Reshaping a minibinder interface with a DUF3853 family protein

The surface covered by the binder has two parts: a largely helical patch with exposed aromatic and aliphatic side chains, and a set of strands rich in tyrosine and isoleucine. A polar loop connects them. The target is a DUF3853 family protein from Weeksellaceae, and the binder is an 87-residue minibinder that meets it with three helices.

Target sequence: MKNIDPKTPIWQLTVEEFVEVSKNLNSEKKYEYGLKGLAKILGCSVSKASEVKSSGILNKAIIQNGNIIIIDKEKALELFGK

Starting binder sequence: SLAKVQSHMMDAMHFVKEALEEIAKVKSKRVRARKEALVYRLVGKLLKRTRRIVRKYPNDDAKMERGVEKAVKDTKLDVMAVVQAPN

A model of the two together, with the target as the first chain:
Amino acid sequence: MKNIDPKTPIWQLTVEEFVEVSKNLNSEKKYEYGLKGLAKILGCSVSKASEVKSSGILNKAIIQNGNIIIIDKEKALELFGK
Amino acid sequence: SLAKVQSHMMDAMHFVKEALEEIAKVKSKRVRARKEALVYRLVGKLLKRTRRIVRKYPNDDAKMERGVEKAVKDTKLDVMAVVQAPN
């Protein structure tokens, strides 16, 4: 985080500062979305990803409200055994 | 602790970065501008909510940390609803 002082309290930033700092983050993609995104993480078909999700093993890596499925990639791989 | 709150907020920044990158892929300049404005409002709500939580529980690390974690989770869902909304 070359443009971010780690000690700066993020919640004290203005909205504009928060967004500008977020755009300058250098990070690998951390999230995937939907069953297609989960299939990409697991390296399998969408049908298989749906089965794995239904088993509940990945629940701690998934935030869902209705049709919105957000998957934390790193945590999903940890829970799945990667 | 405030270190854990900062960690949750950093996680929110990473999520917002990815959401704005998805919004940038939308062809319509008008739709991109609208969705960005909505995300800015949601960030404002997160910042206000987080400051309130930090002020309310200055000596209760667990309540502070859980409160901010929930605020970030709620914001992720709201932001993604904007990203996925039909144009």

All structures and outcomes here are model predictions, and none comes from an experiment. Each candidate is built from and compared with the reference, the best design so far. Substitutions are always in the binder, and target residues are marked as such.

The first candidate combines K17R with L77I, and predicted binding is essentially unchanged. On helix 1, arginine trades contact with target L25 for target S27 and a hydrogen bond to the backbone of target N26. On helix 3, isoleucine meets target I63 and N65, as leucine does. The starting design remains the reference.

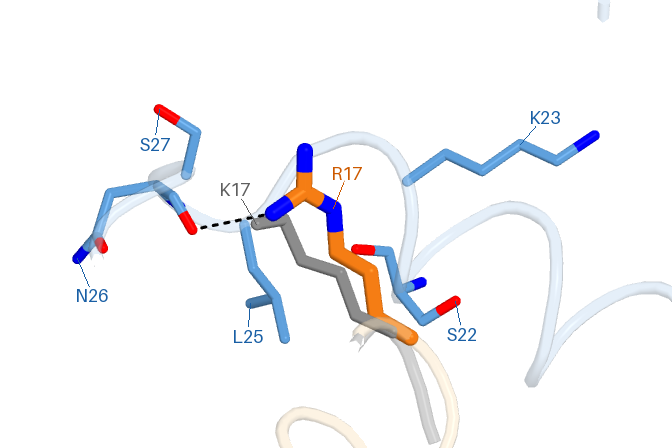
K17R beside target S22, L25, N26 and S27, with the old side chain gray, the new one orange and target residues blue. Each close-up shows one of several predicted models, with close polar atoms joined by dashes; the discussion ignores those that don't recur across predictions.

K76M, on helix 3, gives a predicted gain. Lysine lies against target Y31 and hydrogen-bonds to it. Methionine gives up that bond but keeps the contact and also reaches target I63 and I70. These strand residues offer a mostly nonpolar surface, which probably suits a flexible, uncharged side chain better. K76M is carried forward.

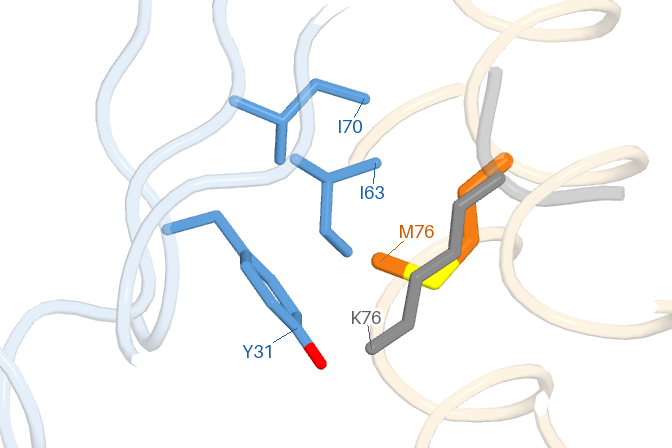
K76M with target Y31, I63 and I70.

Q6V and A12F, both on helix 1, together outperform the reference in silico. Valine retains contact with target W11 but loses glutamine's hydrogen bonds to the backbone of target T8 and I10. Where alanine only grazes target F18, phenylalanine rests against it. Added aromatic burial is a plausible explanation, although this pair alone cannot assign credit. Both substitutions enter the reference.

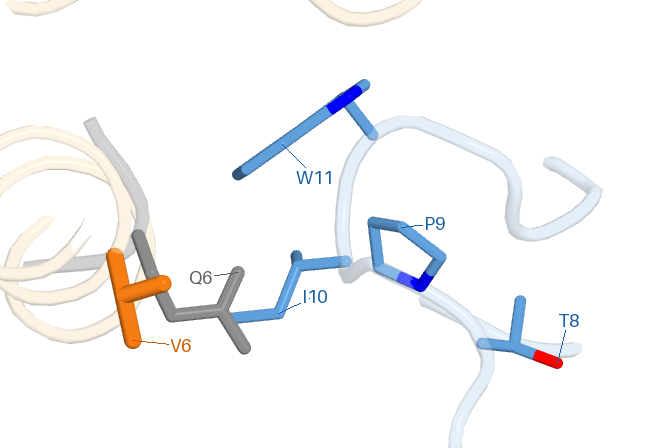
Q6V near target T8, P9, I10 and W11.

With K73L and M76E on helix 3, predicted binding is much weaker. Position 73 still touches target I63, but glutamate all but loses methionine's contacts with target Y31, I63 and I70. A carboxylate is costly to strip of water, so it probably suits this patch poorly, though K73L may contribute too.

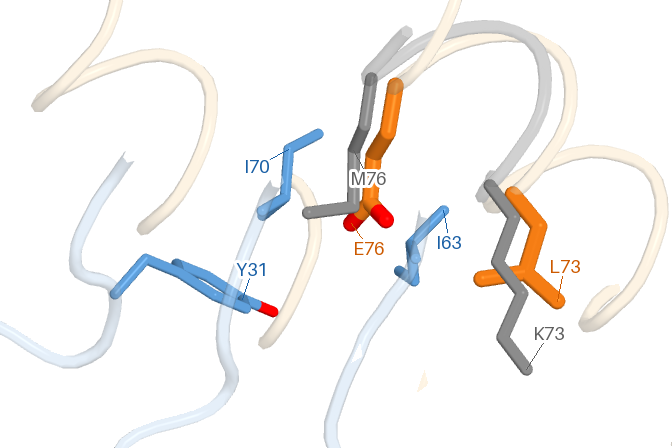
M76E and K73L facing target Y31, I63 and I70.

Pairing H14L with F15I on helix 1 makes little difference by the score. Leucine loses histidine's hydrogen bond to target S27 and its contact with target L25, while gaining target Y31. Isoleucine keeps target Y31 and Y33 but no longer reaches target I70. The pair appears tolerated but is not adopted.

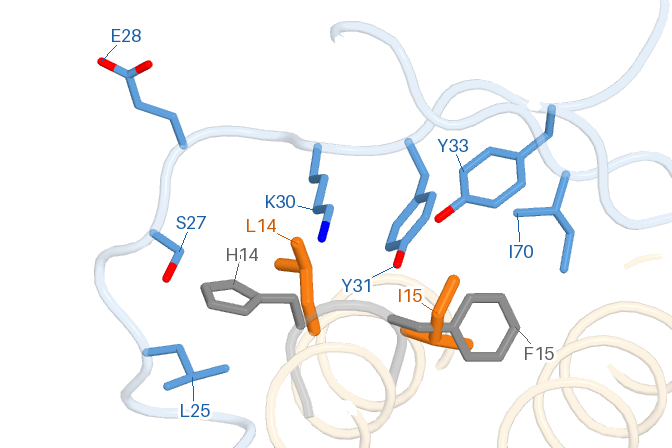
H14L and F15I among target L25, S27, K30, Y31, Y33 and I70.

K73Q with L77K brings a large predicted loss. Glutamine preserves the contact with target I63, while lysine at 77 keeps target I63 and N65 but loses target Q64 and I68. Since isoleucine at 77 was tolerated earlier, placing a charge beside the target's isoleucines is a likely problem. Its effect cannot be separated from that of K73Q.

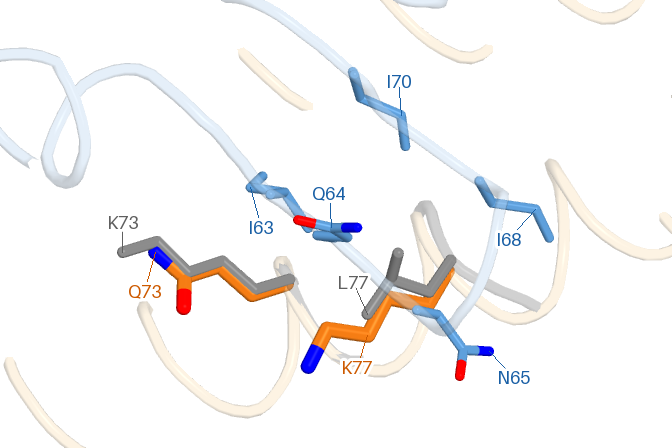
L77K and K73Q alongside target I63, Q64, N65 and I68.

A candidate carrying V6Q and K45R performs about as well as the reference in silico. Glutamine regains its hydrogen bonds to the backbone of target T8 and I10, while position 45, on helix 2, has no lasting contact with the target in either form. The restored bonds bring no evident benefit, and the reference stands.

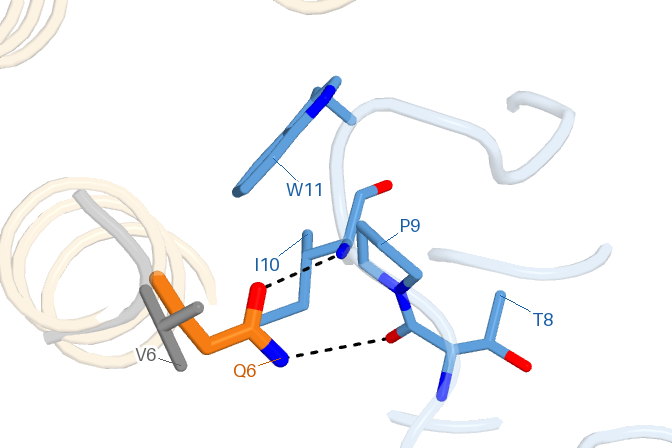
V6Q beside target T8, P9, I10 and W11.

F15N together with E18P is expected to hurt greatly. In the reference, binder F15 contacts target Y31, Y33 and I70, and binder E18 hydrogen-bonds to target Y33 and the backbone of target K30 and Y31. The candidate cannot be placed reliably, so its contacts are unknown. Proline may distort helix 1, and asparagine removes a broad nonpolar surface.

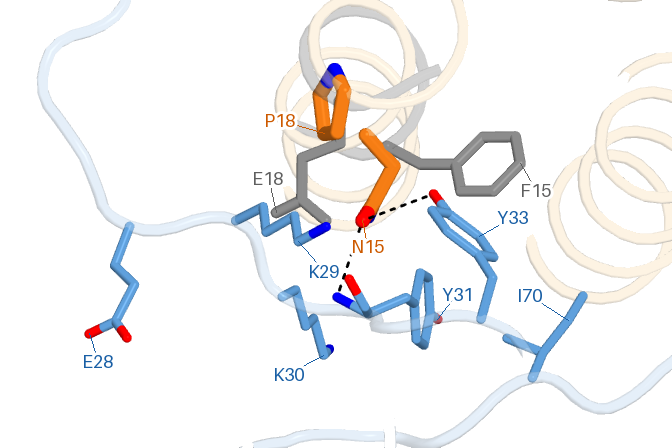
E18P and F15N with target K29, K30, Y31, Y33 and I70.

F12A on its own underperforms in silico. Returning to alanine nearly abolishes this position's contact with target F18, and the salt bridge between binder D11 and target K30 also disappears. This isolates position 12 and suggests that phenylalanine supplied the earlier predicted gain from Q6V and A12F. The reference keeps F12.

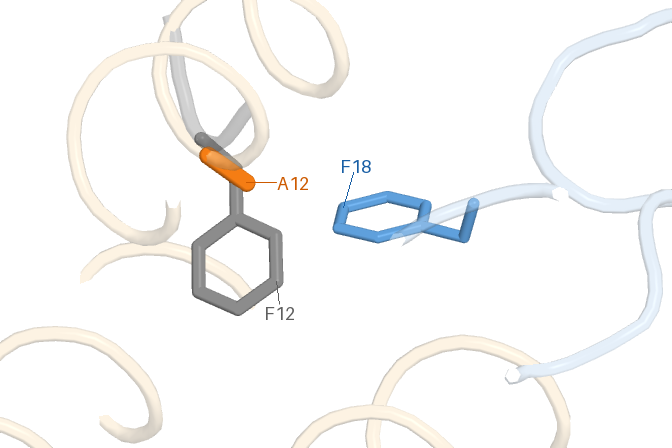
F12A opposite target F18.

The combination of R51F and M80F is far inferior by the score. On helix 2, phenylalanine at 51 stays against target W11 and Q12 but cannot make arginine's hydrogen bond to the backbone of target W11. On helix 3, phenylalanine at 80 has the same partners as methionine, target Y33, I68 and I70. The missing bond or an awkward fit of the rigid ring could be responsible.

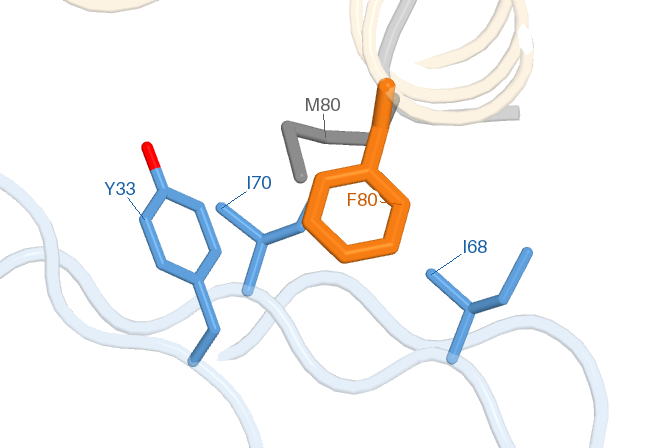
M80F against target Y33, I68 and I70.

For E18F with R51V, predicted binding is weaker. Phenylalanine lies along target K29, Y31, E32 and Y33 but forfeits glutamate's hydrogen bonds, while valine loses the bond to the backbone of target W11. Binder E22 picks up a bond to target Y33, yet the new contacts apparently do not repay the polar interactions lost.

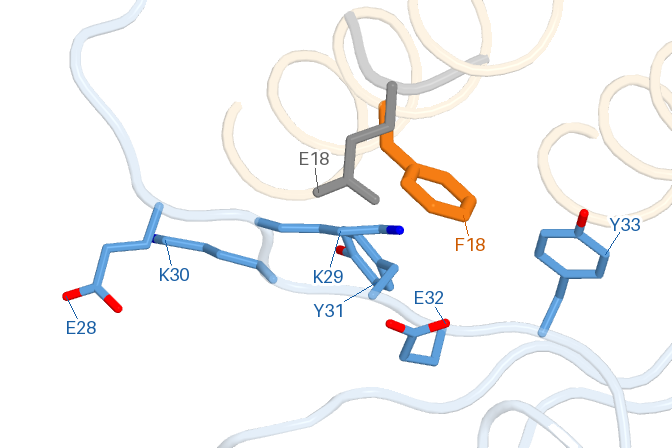
E18F near target K29, K30, Y31, E32 and Y33.

F15V and M80F together underperform by a wide margin in silico. Valine reaches only target Y31, giving up target Y33 and I70, while phenylalanine at 80 again retains methionine's partners. M80F has now accompanied a large predicted loss in two different pairings, which casts suspicion on it without isolating it.

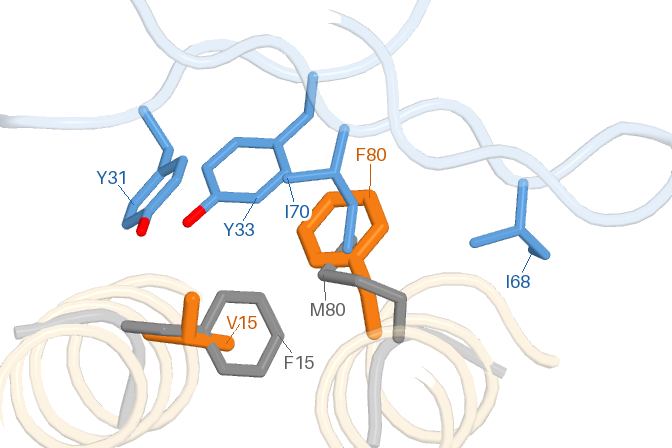
M80F and F15V with target Y31, Y33, I68 and I70.

Combining F15L with K73R yields a predicted gain. Leucine holds target Y31 and I70 while releasing target Y33, and arginine touches target I63 as lysine does. Elsewhere, binder M13 settles against target S22 and L25, and binder Q84 replaces M80 at target I68. A small repacking may explain the result, but the contacts single out neither substitution. This candidate becomes the reference.

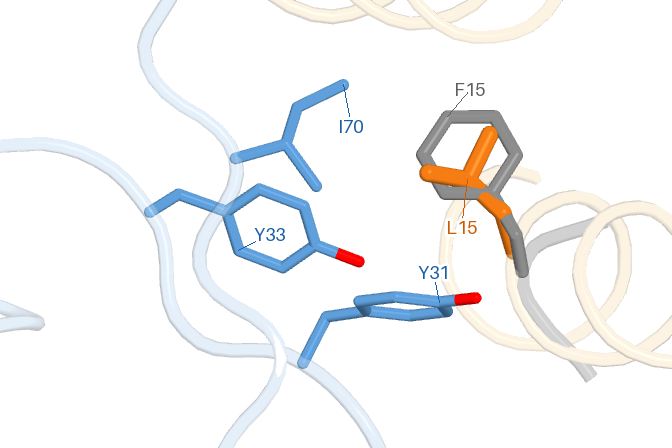
F15L beside target Y31, Y33 and I70.

Y40I plus Q84T leaves predicted binding about level. On helix 2, isoleucine keeps target V15 but loses target V19, and on helix 3, threonine scarcely reaches target I68. These contacts seem to contribute little, and neither substitution is retained.

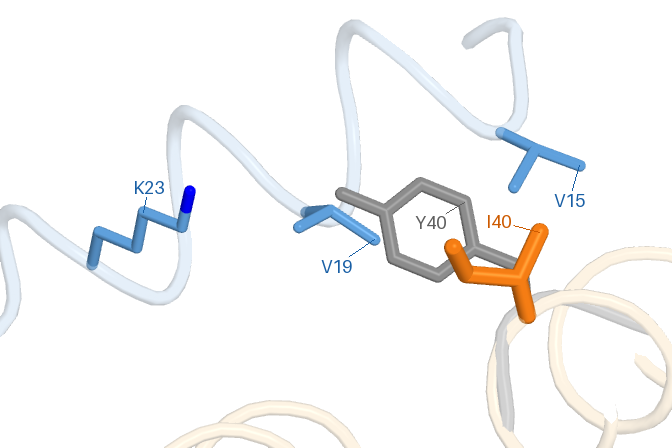
Y40I near target V15, V19 and K23.

L2W with Y40F is expected neither to help nor to hurt. At the start of helix 1, tryptophan adds target P9 to the existing contact with target W11. Phenylalanine meets target V15 and V19 just as tyrosine does, suggesting that the hydroxyl is dispensable. The reference is unchanged.

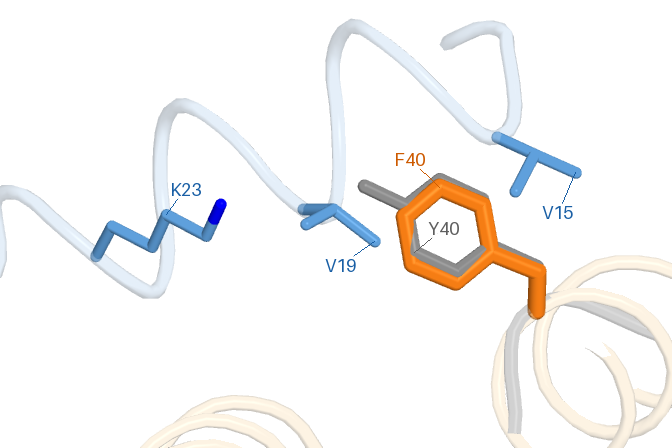
Y40F with target V15, V19 and K23.

V6Q alone roughly ties with the reference by the score. Glutamine keeps target W11, adds contact with target I10 and hydrogen-bonds to its backbone. That bond may merely replace one with water, which would explain why either residue serves here. Valine stays.

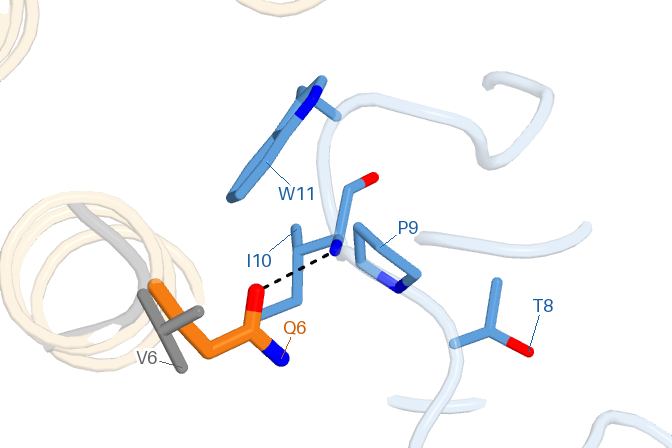
V6Q next to target I10 and W11.

Introducing D11F and L15N on helix 1 causes a large predicted loss. Phenylalanine touches target K30 and Y31 but loses aspartate's salt bridge to the former and backbone hydrogen bond to the latter. Asparagine loses target I70 and only brushes target Y31. Both the charge pairing and the nonpolar packing suffer, and either could matter.

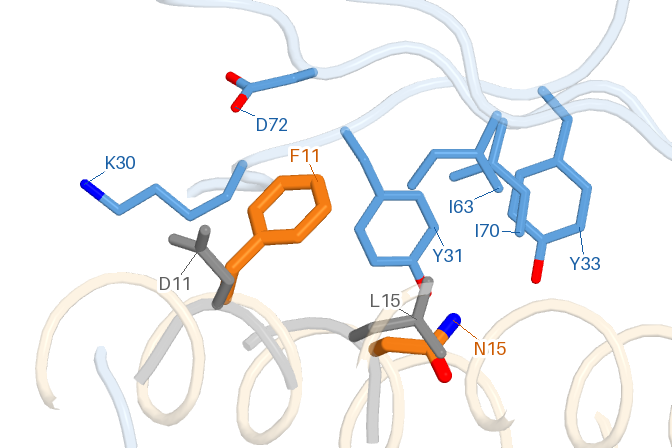
D11F and L15N among target K30, Y31, Y33 and I70.

L47Y, on helix 2, makes predicted binding far weaker. Leucine sits among target W11, V15 and F18. Tyrosine exchanges target V15 for target L13 and hydrogen-bonds to the backbone of target I10, while binder M76 loses target I70. The larger, more polar side chain probably fits this hydrophobic site badly enough to outweigh the new bond.

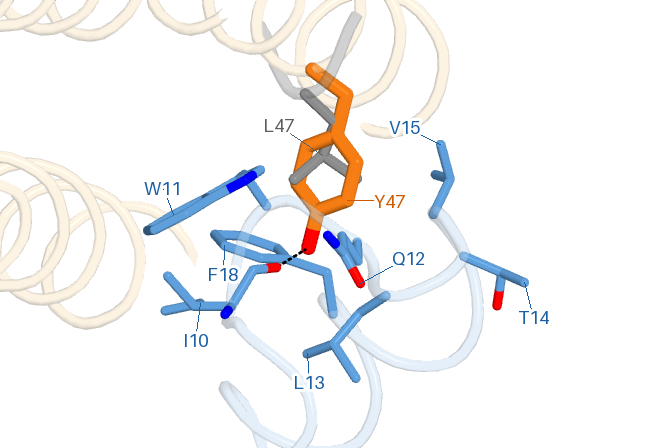
L47Y surrounded by target I10, W11, L13, V15 and F18.

F12A with L15V is inferior by the score. Alanine again leaves target F18 almost untouched from position 12, and valine keeps target Y31 but falls short of target I70. F12A alone already gave a predicted loss in an earlier reference, so any added cost of valine is uncertain.

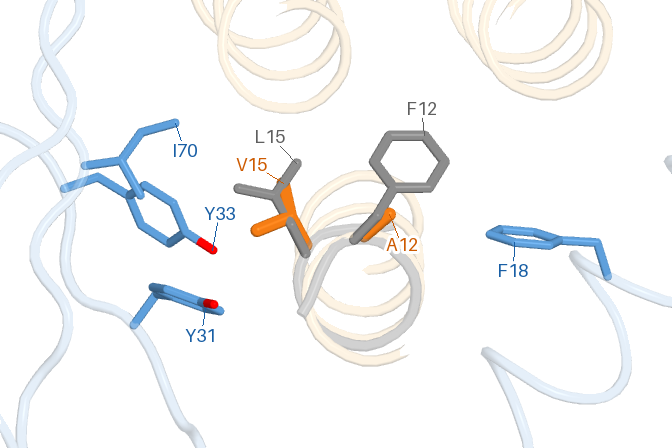
L15V and F12A with target F18, Y31, Y33 and I70.

The best design overall carries Q6V, A12F, F15L, K73R and K76M. It far outperforms the starting design in silico, and its interface is modelled with confidence.

Final binder sequence: SLAKVVSHMMDFMHLVKEALEEIAKVKSKRVRARKEALVYRLVGKLLKRTRRIVRKYPNDDAKMERGVEKAVRDTMLDVMAVVQAPN

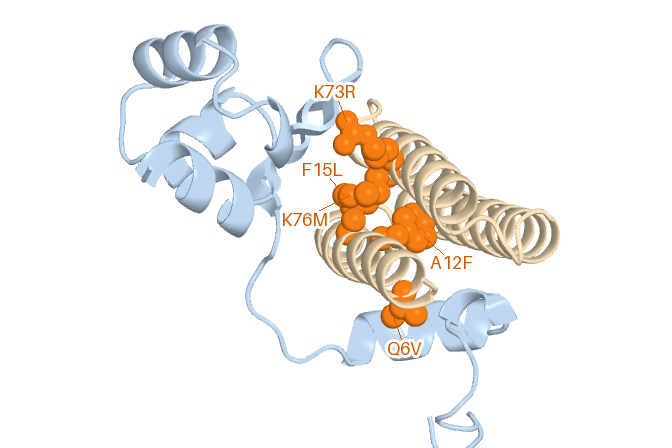
The whole final complex, with the target pale blue, the binder pale orange and side chains that differ from the start as orange spheres.

On the target's helical patch, the predictions favor close nonpolar packing around W11 and F18. The clearest preferences in the binder are phenylalanine over alanine at 12 and leucine over tyrosine at 47. Binder positions 2, 6 and 40 also touch this patch but tolerate the alternatives tried.

On the strands, the predictions favor methionine at binder position 76, spanning target Y31, I63 and I70. Evidence from paired substitutions is less certain, but it points to leucine or a similarly large hydrophobe at 15, an aliphatic residue at 77, flexible methionine at 80, and arginine or lysine at 73. It also supports keeping the binder's polar anchors: D11 beside target K30, E18 at the backbone of target K30 and Y31, and R51 at the backbone of target W11.

The predictions argue against tyrosine at binder position 47 and, more tentatively, against charges at 76 or 77, asparagine at 15, proline at 18 and phenylalanine at 80. An extra hydrogen bond is no assurance of stronger predicted binding on this target, where the favored designs cover the hydrophobic patches with side chains that fit while keeping those anchors in place.